Student: The target is a DUF5615 domain-containing protein from Cyanophyceae, possibly just one domain of it, and the binder is a 91-residue minibinder.

Target sequence: MLTIAAQDKRILVTHDRKTMPKEFGEFIVSRNSYGVIVIAQHLPVREAINGIIMIWEVSTAEEWLNQIMTLPL

Starting binder: MKELLRKAERLAKKLKRLAERNGVRDVEIVLSIENGIPASVAMGFQRGDFGLTIVWDFPEEPEDPEEPARQTITLYEKFIEIFERKARERQ

Structure prediction before any mutation:
Amino acid sequence: MLTIAAQDKRILVTHDRKTMPKEFGEFIVSRNSYGVIVIAQHLPVREAINGIIMIWEVSTAEEWLNQIMTLPL
Amino acid sequence: MKELLRKAERLAKKLKRLAERNGVRDVEIVLSIENGIPASVAMGFQRGDFGLTIVWDFPEEPEDPEEPARQTITLYEKFIEIFERKARERQ
């Protein structure tokens, strides 16, 4: 997932909070990520989408370079 | 389940067309089915140099077998709503 999202120059949104933080940390040692958003399992779909879209609309690609964040904040 | 999955398919087609009309490139929407139940939704949207890849996973054994399909519909409907809003704002 990280490799494909980085090749496509996209933020990756995923539920994988157990392994993604470690994989991300290892990935960015040698490669750039365009950002990762981890969604908490209990977050309802509508709230998650609102958060994702707000980030996509108000952020820049540079702000998300090699950043990882969990929703809800 | 059959009716929910048919609705999801219709919404995915509408969402793709609407996204493309809004200038979004490389639109991909894939619903993965395992044992007759949605297992995941993968969505890709590219707008300029800032895009999204969404991988939404569902439980392997949901308490309500229809809930993954309903969440898929909600996911598609929310994006449709967003792209319909953006289309109106371009006027």

What does the site look like?

Tutor: It is a strand with a largely hydrophobic helical surface beside it. The binder's third strand pairs with the backbone of target Ile11 and Val13, while its second helix lies across target Val45, Ile49 and Ile53. Every structure and outcome here is computed, with no laboratory measurement behind it.

Student: What happens with the binder substitution D26E?

Tutor: It is expected to leave affinity about the same. In a binder loop, Asp26 has a backbone hydrogen bond with target Arg10, and the longer Glu26 forms a salt bridge instead. Other polar contacts appear too, but solvent competition may cancel their value. The starting design remains the baseline.

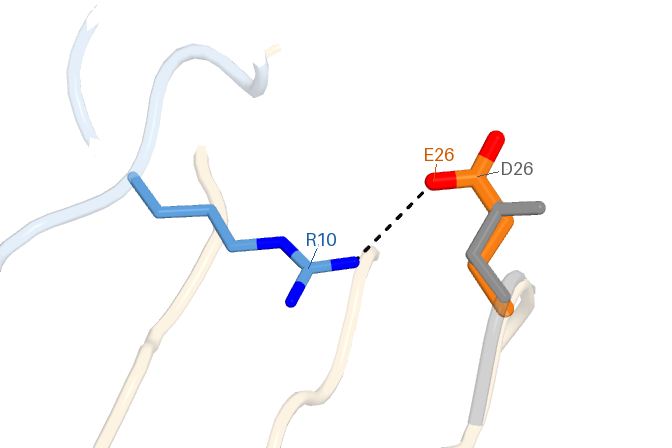
D26E beside target Arg10, with the old side chain in gray, the new one in orange and the target in blue. Throughout, dashed lines are the polar contacts of just the one model drawn; the text follows the consensus of the predictions, so the two can differ.

Student: And T74E, on the second helix?

Tutor: Predicted affinity hardly moves. Binder Thr74 rests against target Val45 and Arg46, whereas Glu74 keeps only Val45. Despite the opposite charges, no salt bridge to Arg46 appears.

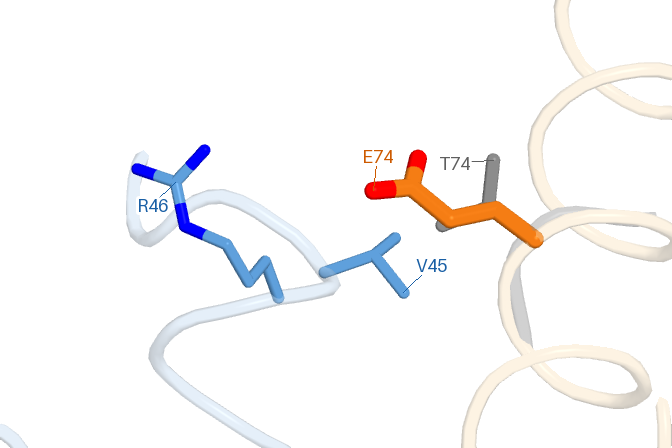
T74E with target Val45 and Arg46.

Student: What about W56F, on the third strand?

Tutor: This substitution is expected to reduce affinity. Binder Trp56 sits among target His15, Ile39, Val45 and Ala48. The Phe56 variant cannot be placed reliably, so its contacts are unknown, but a smaller ring plausibly covers less of that patch.

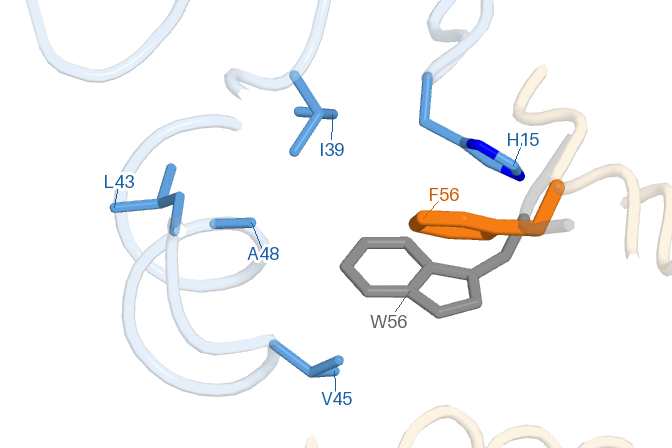
W56F among target His15, Ile39, Val45 and Ala48.

Student: How does L52R fare, on the same strand?

Tutor: Reduced affinity is expected. Binder Leu52 touches Ile11, Ile52 and Trp56 of the target. The arginine variant has no dependable binding geometry, and I infer that a charge is costly in such nonpolar surroundings.

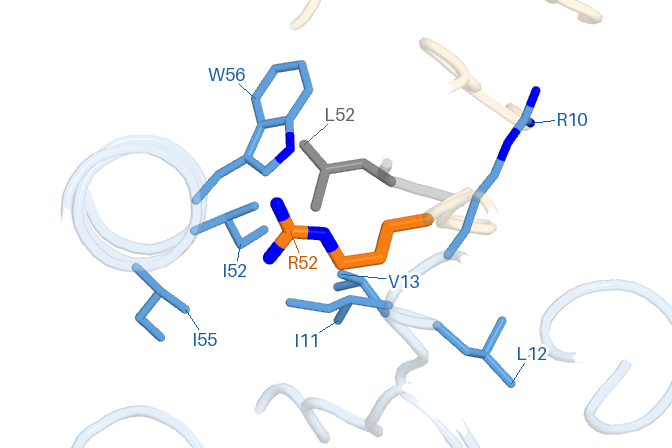
L52R laid onto the baseline pose, near target Ile11, Ile52 and Trp56.

Student: What does W56H do?

Tutor: It is expected to reduce affinity greatly. The prediction settles on no clear arrangement for His56. Histidine is smaller and more polar than tryptophan, so it probably makes a poor cover for target Ile39, Val45 and Ala48.

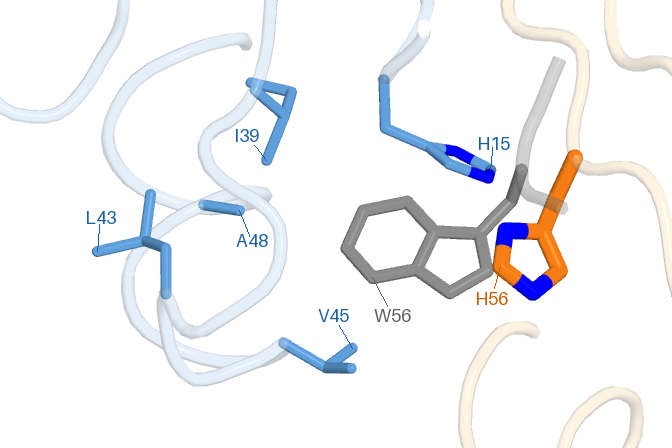
W56H with target His15, Ile39, Val45 and Ala48.

Student: And F50R, in the loop before that strand?

Tutor: Little change in affinity is predicted. Binder Phe50 contacts target Ile11, Trp56, Ser59, Thr60, Ala61 and Trp64. Arg50 still lies against Thr60 and Ala61, and it hydrogen-bonds to target Ser59 and the backbone of target Trp56. Polar contacts may make up for the lost packing.

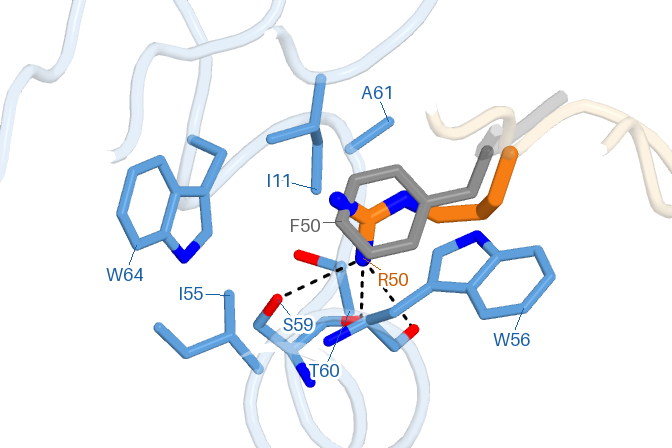
F50R near target Ile11, Trp56, Ser59, Thr60, Ala61 and Trp64.

Student: What about F79R, on the second helix?

Tutor: A large reduction in affinity is expected. Binder Phe79 presses against target Ile49 and Ile53, and with Arg79 the complex becomes uncertain. Those isoleucines offer nothing to balance a charge, which is a likely cause.

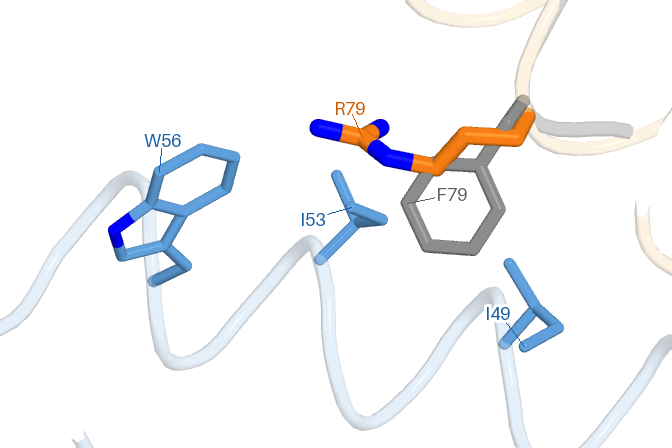
F79R laid onto the baseline pose, by target Ile49, Ile53 and Trp56.

Student: How about its neighbor, K78V?

Tutor: That is expected to enhance affinity greatly, and the variant becomes the baseline. Binder Lys78 touches target Ile49 and hydrogen-bonds to Asn50. Val78 gives up that bond and nestles against target Arg46 and Ile49. Binder Thr74 loses contact with Arg46, while binder Glu81 gains a salt bridge to it. Binder Gly51 and Thr53 also add hydrogen bonds to target Lys9 and Arg10, respectively. A compact nonpolar group may fit better here, and removing a positive charge near Arg46 may help too.

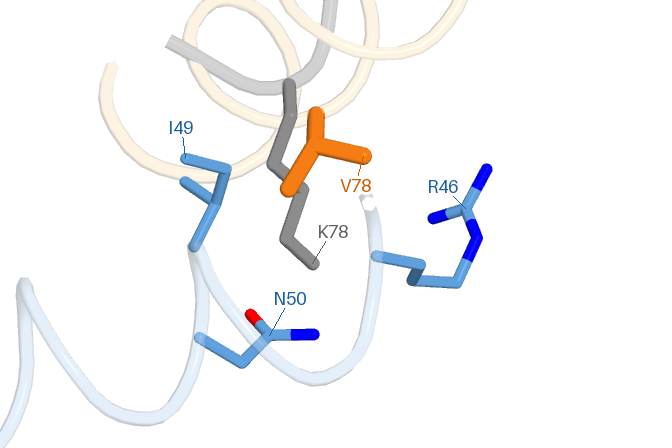
K78V with target Arg46, Ile49 and Asn50.

Student: With Val78 in the binder, what does L52N do?

Tutor: It is expected to reduce affinity sharply. Binder Asn52 keeps leucine's contact with target Trp56 but loses Ile11 and Ile52, and the new hydrogen bonds from binder Gly51 and Thr53 disappear. Together with L52R, this suggests that the position needs a hydrophobic side chain.

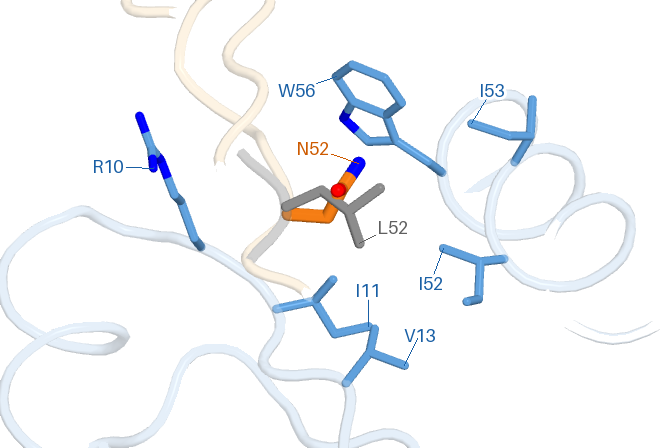
L52N near target Ile11, Ile52 and Trp56.

Student: And F45G, on the second strand?

Tutor: The prediction is reduced affinity. Binder Phe45 leans on target Trp56, which Gly45 only grazes. Binder Val24 picks up contact with that ring, but binder Gln46 loses its hydrogen bond to target Arg10, and binder Gln71 leaves target Val45. Glycine removes packing surface and may also loosen the strand.

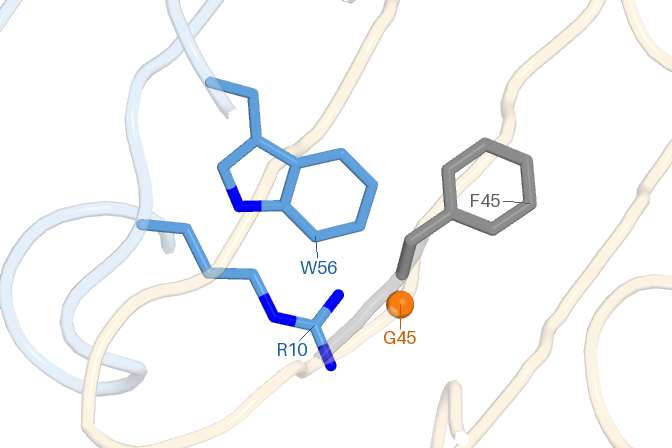
F45G with target Arg10 and Trp56.

Student: What if the substitution is F45L?

Tutor: Affinity is expected to hold steady. Binder Leu45 still meets target Trp56, although the bond from binder Thr53 to target Arg10 is lost. Nonpolar bulk seems sufficient here, aromatic or not.

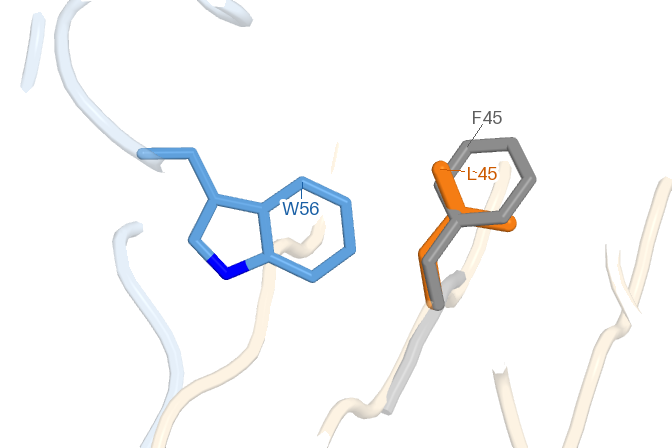
F45L beside target Trp56.

Student: How does D26F compare with the baseline?

Tutor: They are about level in predicted affinity. In this baseline, binder Asp26 only brushes target Arg10, and Phe26 finds no lasting partner. As with D26E, the position appears to contribute little.

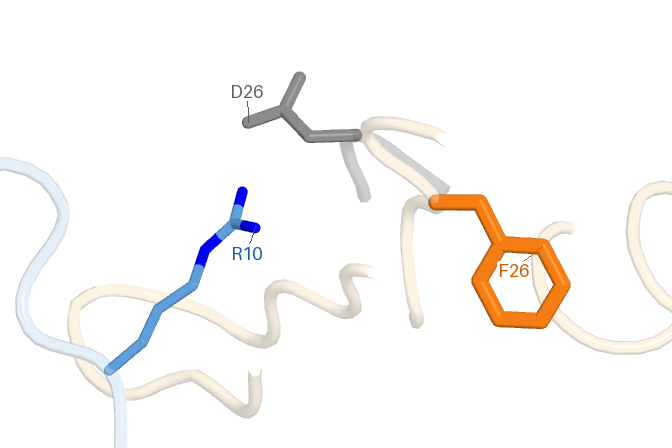
D26F near target Arg10.

Student: What about V78L?

Tutor: Leucine is expected to reduce affinity. Like valine, binder Leu78 touches target Arg46 and Ile49. Elsewhere, binder Arg47 loses contact with target Trp56, and binder Asp26 regains its backbone hydrogen bond with target Arg10. The contacts don't clearly explain the result, though the shorter valine may fit the space better.

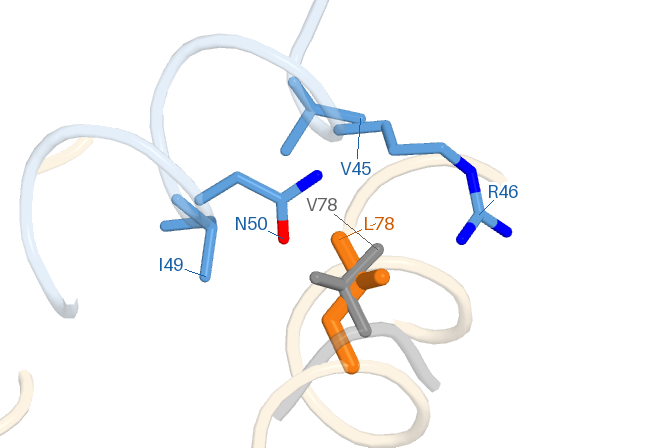
V78L among target Val45, Arg46, Ile49 and Asn50.

Student: And D49G, in a binder loop?

Tutor: No real shift in affinity is expected. Aspartate and glycine alike only skim target Lys9 and Ala61, so there seems to be little to lose.

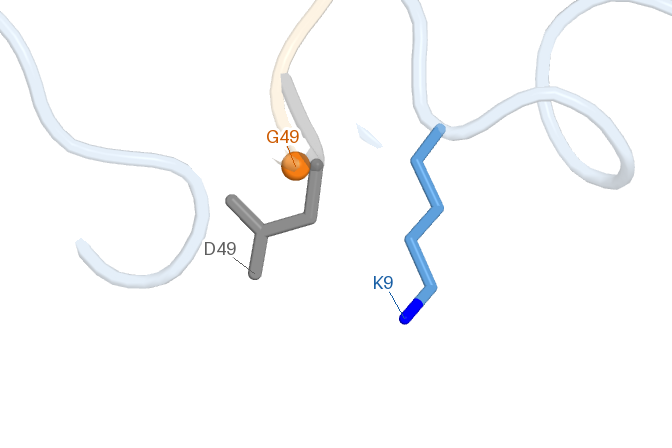
D49G beside target Lys9.

Student: What does T53I do to the pairing strand?

Tutor: It is predicted to be neutral for affinity. Binder Ile53 trades threonine's hydrogen bond to target Arg10 for packing against Ala5 and Arg10, and it still touches target Leu12. The backbone bonds to target Ile11 and Val13 persist, and they may matter more than the side chain.

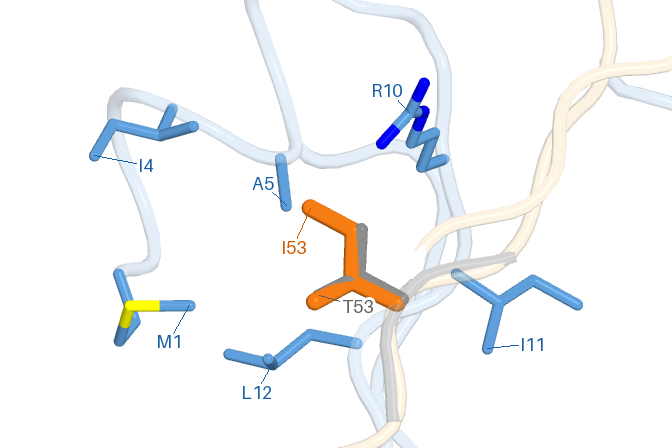
T53I with target Ala5, Arg10, Ile11 and Leu12.

Student: How does F50L fare?

Tutor: Enhanced affinity is expected, so Leu50 joins Val78 in the baseline. Leucine keeps the contacts with target Ile11, Ser59, Thr60 and Ala61, plus the backbone hydrogen bond with target Trp56. It drops phenylalanine's packing against target Trp56 and Trp64. Lost contacts alone don't explain a gain, but the smaller side chain might let the loop settle more easily.

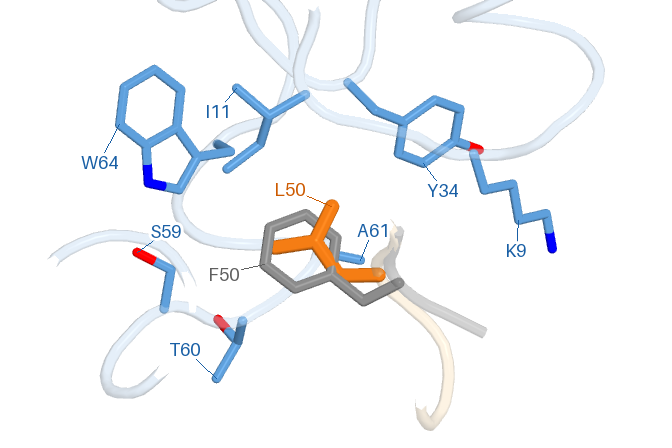
F50L near target Ile11, Ser59, Thr60, Ala61 and Trp64.

Student: And I82Y, on the second helix?

Tutor: It is expected to enhance affinity, and it is carried into the baseline. Binder Ile82 touches target Ile53. Tyr82 keeps that contact and also reaches target Glu57, both packing against it and hydrogen-bonding to it. Tyrosine seems suited to this border between nonpolar and charged surface. Binder Arg47 gains a salt bridge to Glu57 as binder Lys86 loses packing there, and binder Gln46 and Trp56 add packing against target Arg10 and Ile49, respectively.

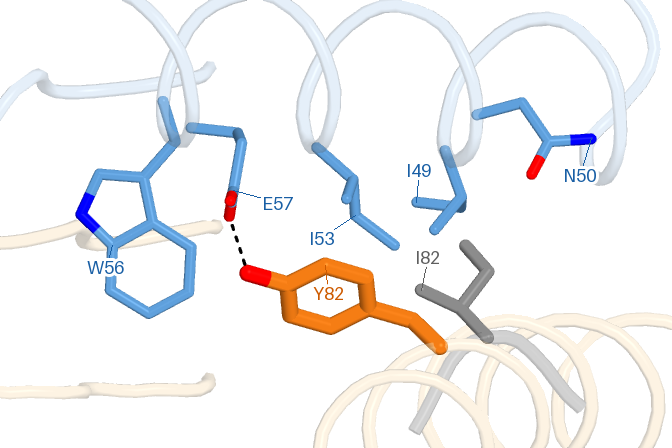
I82Y with target Ile53 and Glu57.

Student: What about L75W, on the same helix?

Tutor: Expect a steep reduction in affinity. Binder Leu75 contacts target Val45 and Ile49, and Trp75 adds target Ile52. However, binder Trp56 loses its hold on target Val45, Ala48 and Ile49. The new ring apparently crowds out an important neighbor.

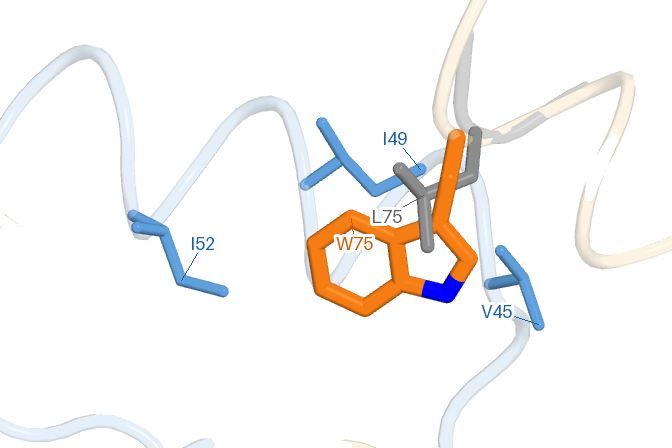
L75W among target Val45, Ile49 and Ile52.

Student: And W56D?

Tutor: This variant is expected to have reduced affinity. Binder Asp56 hydrogen-bonds to target His15 but gives up tryptophan's packing across His15, Ile39, Val45, Ala48 and Ile49. Binder Asp57 also loses its backbone bond to His15, and binder Leu75 parts from target Val45. Phenylalanine, histidine and aspartate all fall short here, which suggests that tryptophan's broad surface is what counts.

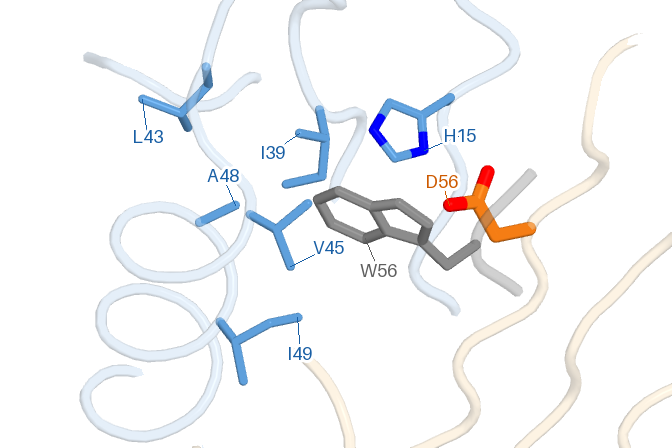
W56D with target His15, Ile39, Val45, Ala48 and Ile49.

Student: Which design ranks best overall?

Tutor: The one combining F50L, K78V and I82Y. Its interface is predicted with confidence, and its expected affinity is greatly enhanced over the start.

Its sequence: MKELLRKAERLAKKLKRLAERNGVRDVEIVLSIENGIPASVAMGFQRGDLGLTIVWDFPEEPEDPEEPARQTITLYEVFIEYFERKARERQ

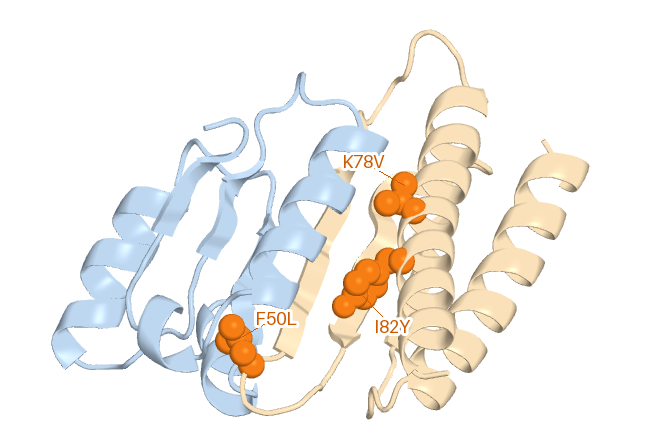
The whole final complex, with the target in pale blue, the binder in pale orange and the side chains that differ from the start as orange spheres.

Student: So what does this target want from a binder?

Tutor: The predictions favor a strand that pairs with the backbone of target Lys9, Ile11 and Val13, backed by a well-fitted hydrophobic core. On the binder, that means tryptophan at 56 for the patch around target Ile39 and Val45, leucines at 52 and 75, and phenylalanine at 79 against target Ile49 and Ile53.

Around that core, they favor a compact valine at binder position 78, leucine at 50, and tyrosine at 82 to reach target Glu57. Either phenylalanine or leucine at binder position 45 can cover target Trp56. Binder positions 26, 49, 53 and 74 tolerate the substitutions tried, with no predicted gain.

The predictions argue against charged or polar groups at binder position 52, arginine at 79, smaller residues at 56 and glycine at 45. They also warn against extra bulk, such as tryptophan at 75 or leucine in place of valine at 78. A side chain is best judged by its effect on its neighbors as well as by the contacts it adds.